# Side-chain changes in a minibinder against a *Allomeiothermus silvanus* glyoxalase-family protein

The target is a glyoxalase/bleomycin resistance protein/dioxygenase from *Allomeiothermus silvanus*.

Target sequence: MNKYLSRVSLYTPDLEPALEFYRSLGLEPRRELPARKGHRAVELGFSGSPGQASSEAACLILHDDPRRQFTDLEIEVEDVRELYKTLKLNPAILWLELPGEGADGWQATLRGPDGNVLHIHSS

Starting binder sequence: SRLVSMRAELLSPGTTLVRFFDERGRATELKIILTDETQTIIVTSPEGEVLMHKEIPRPPRHQ

All structures and effects described here come from prediction, and no binding was measured.

## Val43→Leu

With Val43→Leu, in the binder's fourth strand, predicted affinity is lower than for the starting design, which remains the baseline. Both side chains rest on target Phe21, so the extra carbon finds no new partner. Binder Met6 reaches target Leu27, but binder Phe20 and Leu30 lose target Leu60, and binder Leu3 loses target Gly26. The longer side chain may unsettle the surrounding packing.

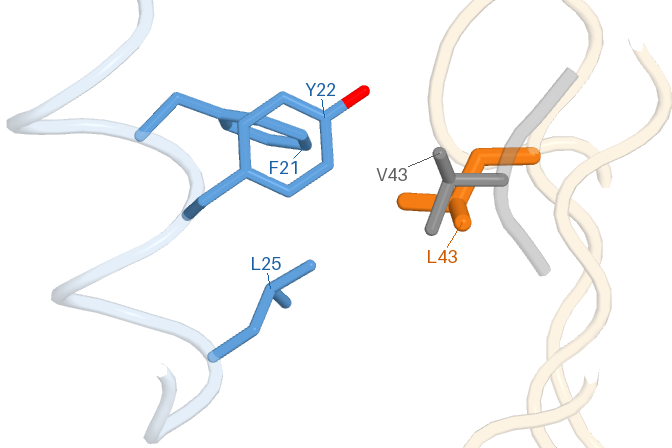
Val43→Leu with target Phe21, Tyr22 and Leu25; the old side chain is gray, the new one orange and the target's residues blue. Only one of the repeated predictions is pictured each time, with dashes for its possible hydrogen bonds; the text goes by what most predictions agree on, which may be fewer bonds.

## Leu10→His + Pro13→Tyr

The mutant carrying Leu10→His + Pro13→Tyr is expected to be a weaker binder. In the first strand, His10 hydrogen-bonds to target Asp114 and meets Asn116, whereas leucine only grazed the target. In the following loop, Tyr13 makes little more contact than proline. Meanwhile binder Met6 loses its backbone hydrogen bond to target Ala58, binder Arg7 its salt bridge to target Glu56, and binder Thr16 its contact with target Val8. These losses plausibly outweigh the new bond.

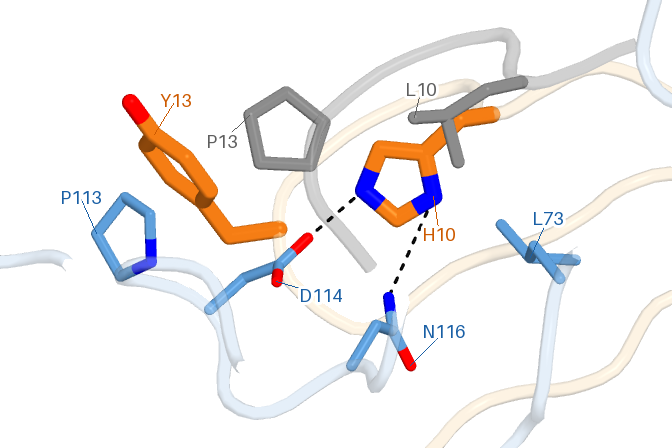
Leu10→His + Pro13→Tyr with target Leu73, Pro113, Asp114 and Asn116.

## Gln39→Phe

Computed binding goes down with Gln39→Phe, in the fourth strand. The glutamine hydrogen-bonds to the backbone of target Tyr11. The ring cannot do this and lies against target Leu10 and Phe70 instead. Binder Met6 again loses its backbone bond to target Ala58, and both it and binder Phe20 leave target Leu60. Hydrophobic contact here appears to be a poor trade for the polar link.

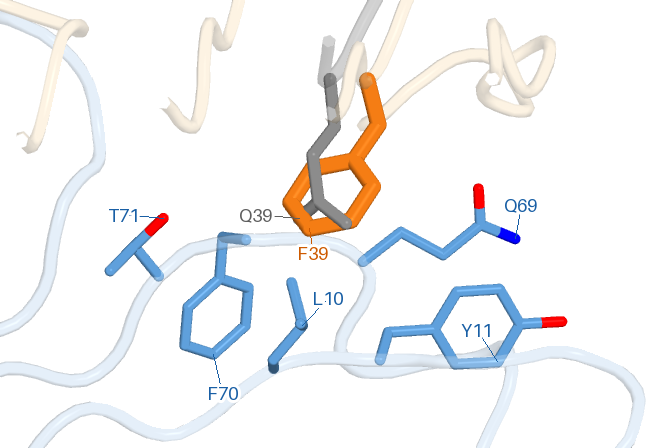
Gln39→Phe with target Leu10, Tyr11, Gln69, Phe70 and Thr71.

## Pro13→Ile + Leu34→Asp

Pro13→Ile + Leu34→Asp gives higher predicted affinity, and this mutant becomes the baseline. Ile13 lies against target Pro113 and Asp114, a loop that proline only brushed. In the third strand, Asp34 keeps leucine's contact with target Asn116 and adds hydrogen bonds to it and to Thr71, both polar partners suited to a carboxylate. Binder Gln39 switches its bond from target Tyr11 to Thr71, and binder Ile56 leaves target Tyr11. Either change, or both, could account for the gain.

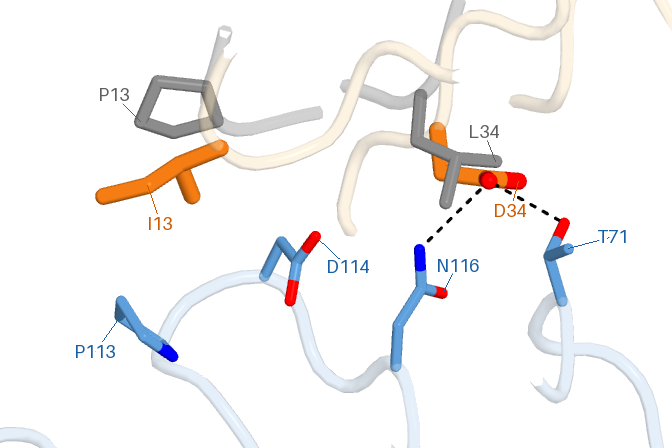
Pro13→Ile + Leu34→Asp with target Thr71, Pro113, Asp114 and Asn116.

## Ile41→Val

Ile41→Val, in the fourth strand, leaves computed binding about the same. Isoleucine sits against target Leu10, while the shorter valine only skims Leu10 and Tyr22. The missing methyl group seems to matter little, and the baseline keeps isoleucine.

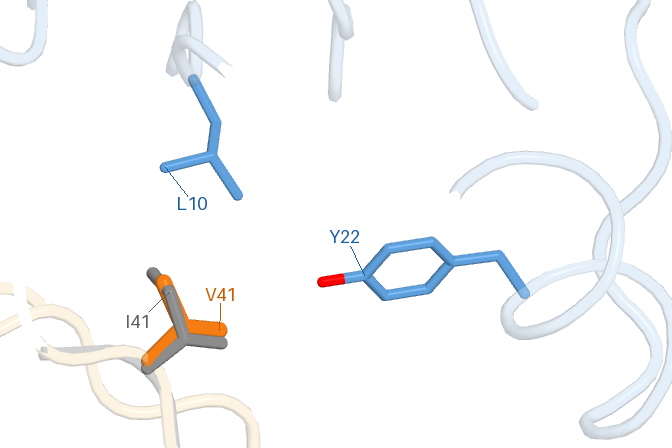
Ile41→Val with target Leu10 and Tyr22.

## His62→Ile

Predicted affinity is essentially unchanged by His62→Ile, which is not carried forward. Neither side chain at this position in the binder's C-terminal tail makes lasting contact with the target, which probably explains the tolerance.

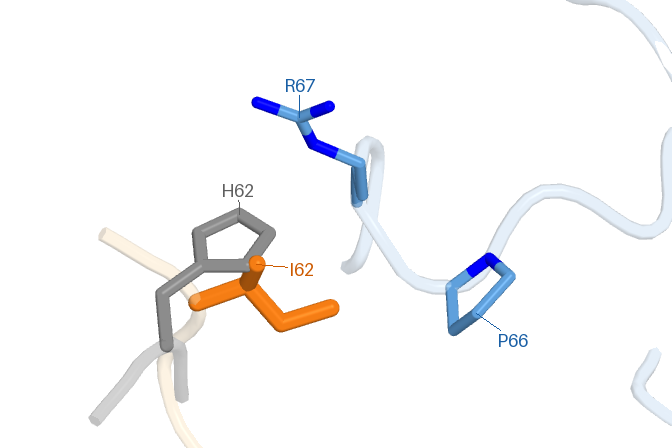
His62→Ile with target Pro66 and Arg67.

## Asp34→Asn + Pro59→Phe

With Asp34→Asn + Pro59→Phe, the design is expected to be a much weaker binder. The neutral Asn34 still bonds to target Thr71 but loses Asn116. In the tail, Phe59 keeps proline's contact with target Gln69 and adds a backbone hydrogen bond to it, while giving up Tyr11 and Pro66. Binder Met6 also loses its backbone bond to target Ala58. The lost carboxylate and the bulky ring are both possible causes.

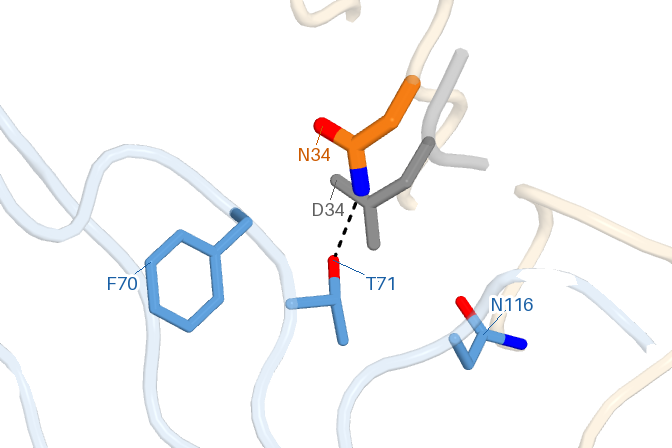
Asp34→Asn with target Phe70, Thr71 and Asn116.

## Pro59→Arg

Computed binding goes up with Pro59→Arg, and the change joins the baseline. Proline's packing against target Tyr11, Pro66 and Gln69 gives way to a backbone hydrogen bond with Gln69, and binder Gln39 returns from target Thr71 to the Tyr11 backbone. Arginine forms no salt bridge, so the benefit may come from removing proline, which restricts the backbone and has no amide hydrogen to donate. Phe59 made a similar bond, but alongside a change at position 34.

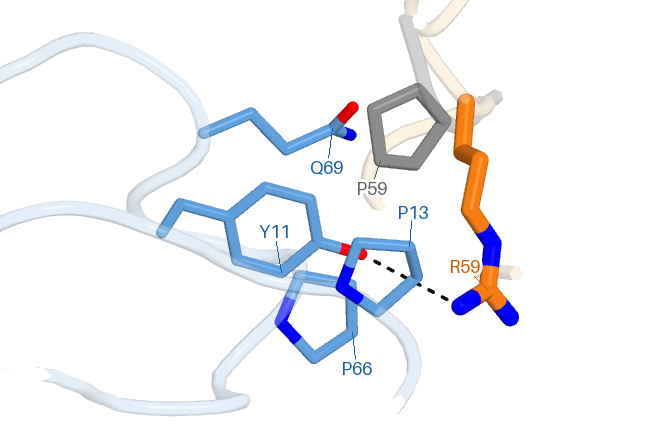
Pro59→Arg with target Tyr11, Pro13, Pro66 and Gln69.

## Leu3→Ile + Arg58→Ser

Predicted affinity is far lower for Leu3→Ile + Arg58→Ser. Near the N-terminus, Ile3 touches target Gly26 and Phe46 just as leucine does. In the tail, Arg58 bonds to the backbone of target Gln69 and lies against Phe70, whereas the short serine hardly reaches Gln69. The neighboring binder Arg59 loses its backbone bond too. The contacts point to a loosened tail, although the changes are not separated.

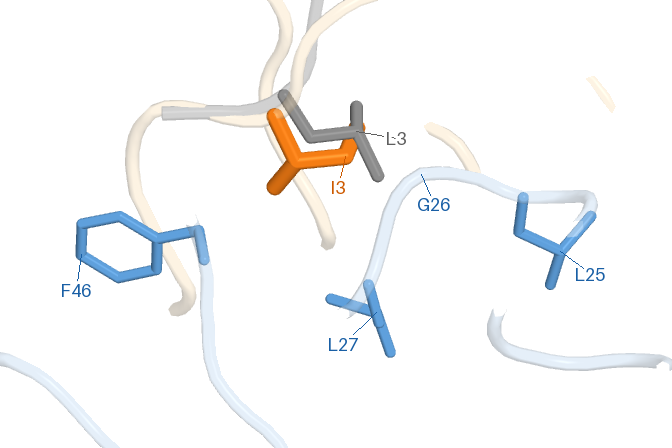
Leu3→Ile with target Leu25, Gly26, Leu27 and Phe46.

## Met6→Ile + Asp36→Met

Met6→Ile + Asp36→Met is expected to make a stronger binder, and both changes enter the baseline. Ile6 loses target Cys59 and Leu60 but keeps Phe46, Ala58 and the backbone bond to Ala58; its β-branched side chain generally suits a strand. In a loop, Met36 settles against target Asp114, which aspartate only grazed, and removes a negative charge from that acidic neighborhood. Binder Leu10 also gains contact with target Leu5. A steadier strand, relieved repulsion or both could be responsible.

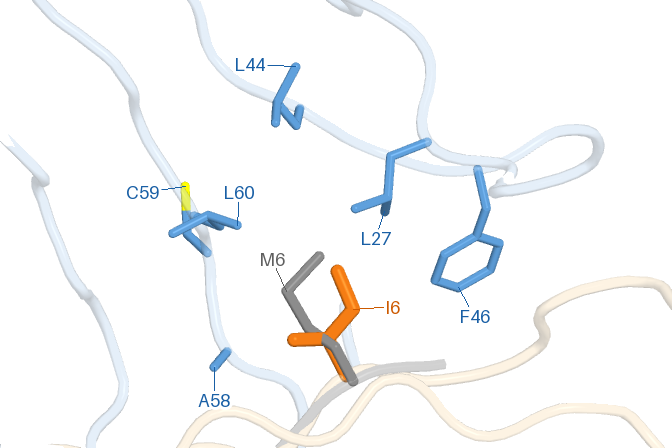
Met6→Ile with target Leu27, Leu44, Phe46, Ala58, Cys59 and Leu60.

## Arg59→Ala

Arg59→Ala has no clear effect on computed binding, so arginine stays. Alanine preserves the backbone hydrogen bond to target Gln69, which supports the view that the main chain matters more here than the charge.

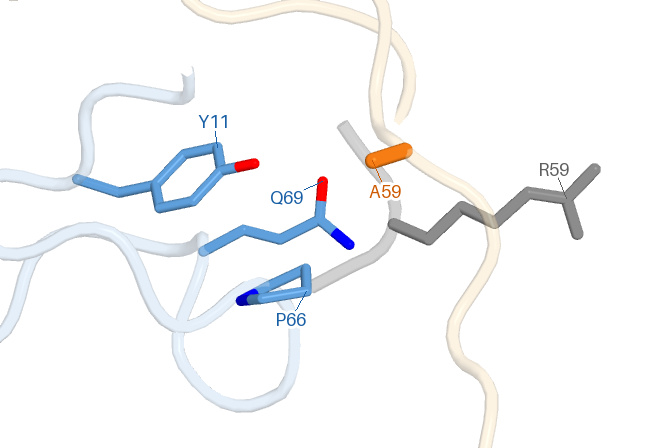
Arg59→Ala with target Tyr11, Pro66 and Gln69, the old binder laid onto the new pose.

## Phe20→Leu + Met36→Gln

Computed binding falls with Phe20→Leu + Met36→Gln. In the second strand, Phe20 spans target Leu27 and Leu60; the smaller leucine keeps Leu27 and picks up Leu25 but lets go of Leu60. The polar Gln36 leaves target Asp114 and only brushes Phe70. Binder Val43 gains target Leu25, while binder Leu51 loses target Phe21. Both changes give up packing, so either may contribute.

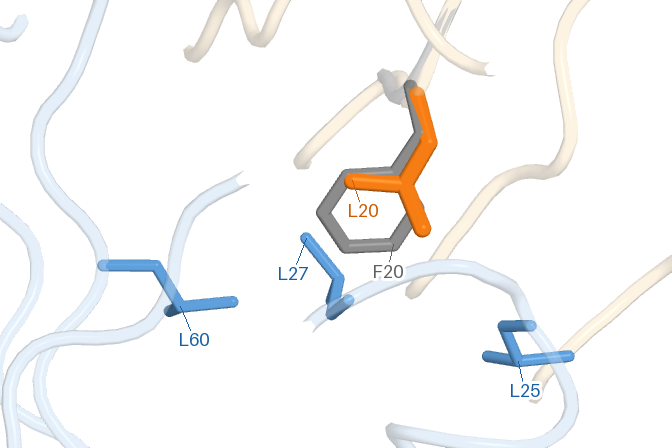
Phe20→Leu with target Leu25, Leu27 and Leu60.

## Leu30→Phe

The Leu30→Phe mutant, altered in the third strand, is expected to be a far weaker binder. Leucine lightly touches target Tyr22 and Leu60, and the ring makes fuller contact with target Leu10 and Tyr22. However, binder Ile41 loses target Leu10 and binder Leu51 loses target Phe21. The ring probably crowds the space and displaces its neighbors.

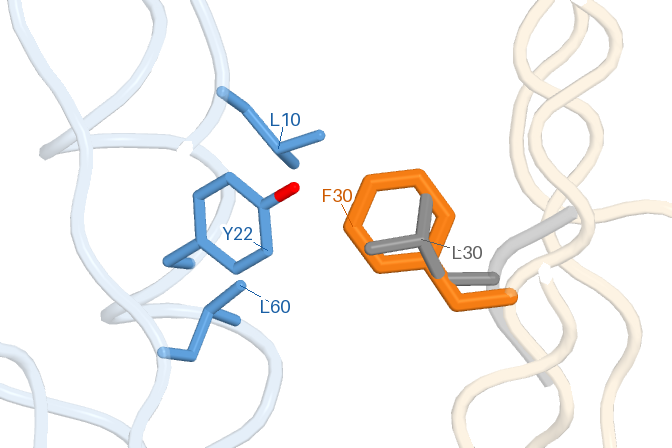
Leu30→Phe with target Leu10, Tyr22 and Leu60.

## Gly14→Trp

Gly14→Trp sharply lowers predicted affinity. The loop glycine makes a backbone hydrogen bond to target Asp114. Tryptophan lies against that residue but loses the bond, and binder Ile13 loses its own contact with it. Glycine's small size and backbone freedom likely allow the loop's close approach.

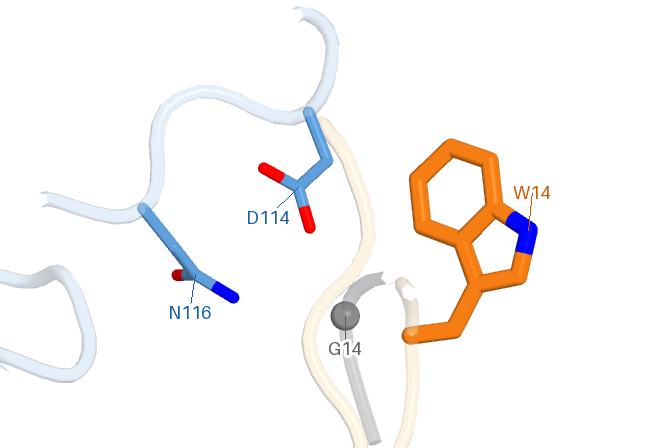
Gly14→Trp with target Asp114 and Asn116.

## Glu9→Asp + Ile56→Leu

For Glu9→Asp + Ile56→Leu, computed binding holds roughly steady, and neither change is kept. Both acids at position 9, in the first strand, only skim the target's N-terminal segment. In the fifth strand, Leu56 retains target Pro13 but loses Tyr11, apparently at little cost.

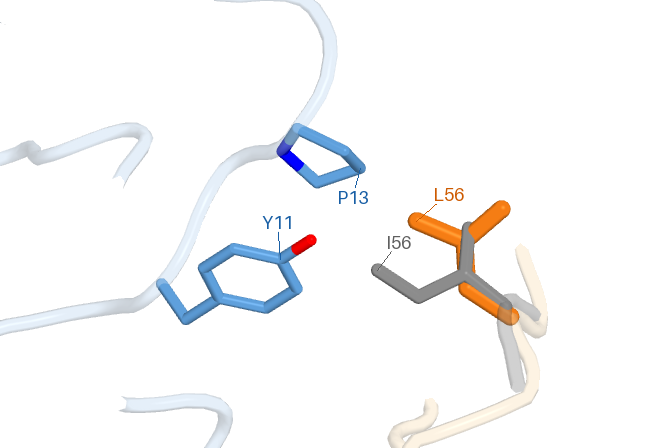
Ile56→Leu with target Tyr11 and Pro13.

## Leu3→Ile + Leu51→Met

Predicted affinity with Leu3→Ile + Leu51→Met is similar to that of the baseline, which stands. Ile3 keeps target Gly26 and Phe46 and loses Leu27, which binder Ile6 now touches. Met51, in the fifth strand, trades target Phe21 for Leu25, another hydrophobic partner. The tolerance of Ile3 here suggests that Arg58→Ser drove the earlier large drop.

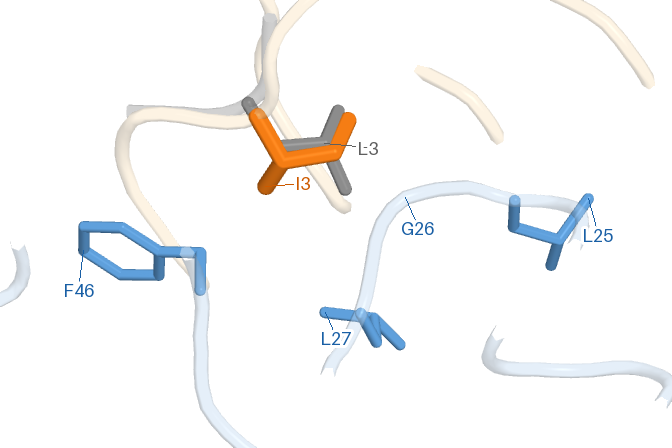
Leu3→Ile with target Leu25, Gly26, Leu27 and Phe46.

## Arg59→Asn

Arg59→Asn is expected to bind about as well as the baseline and is not adopted. As with alanine, the backbone bond to target Gln69 persists. Binder His62 gains target Pro66 and binder Leu10 loses target Leu5, with no evident net effect.

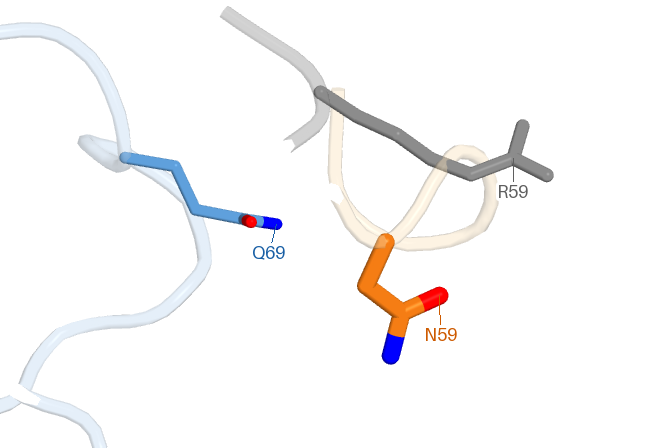
Arg59→Asn with target Gln69, the old binder laid onto the new pose.

## The final design and what the target favors

The best design carries Met6→Ile + Pro13→Ile + Leu34→Asp + Asp36→Met + Pro59→Arg. Its predicted affinity is far higher than that of the starting design, and its interface is modelled with confidence.

Final binder sequence: SRLVSIRAELLSIGTTLVRFFDERGRATELKIIDTMETQTIIVTSPEGEVLMHKEIPRRPRHQ

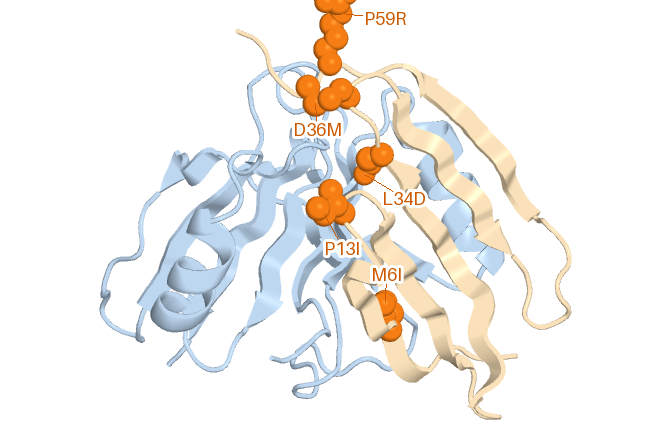
The final complex, with the target in pale blue, the binder in pale orange and the side chains that differ from the start as orange spheres.

The predictions favor a first strand held by backbone hydrogen bonds, from binder Ile6 to target Ala58 and from binder Ala8 to target Leu5, with binder Arg7 paired to target Glu56. Beside it, they favor closely fitted hydrophobic side chains: binder Leu3 and Ile6 on target Phe46, binder Phe20 on target Leu27 and Leu60, binder Ile32 and Ile41 on target Leu10, and binder Val43, Leu51 and Met52 on target Phe21.

Around target Pro113 to Asn116, the favored binder has glycine at 14, nonpolar Ile13 and Met36, and Asp34 bonding to target Thr71 and Asn116; of these, only the glycine was tested alone. In the tail, binder Arg58 finally bonds to target Asp114 and Asn116 and appears to need its long polar side chain. Binder position 59 seems chiefly to supply a backbone bond to target Gln69, and arginine, alanine and asparagine all serve better than proline is likely to.

Conservative changes at binder positions 3, 9, 41, 51 and 56 appear tolerated, as does isoleucine at 62. The predictions disfavor added bulk at 14, 30 and 43 and an aromatic ring in place of Gln39, where any new contact comes at the expense of existing ones.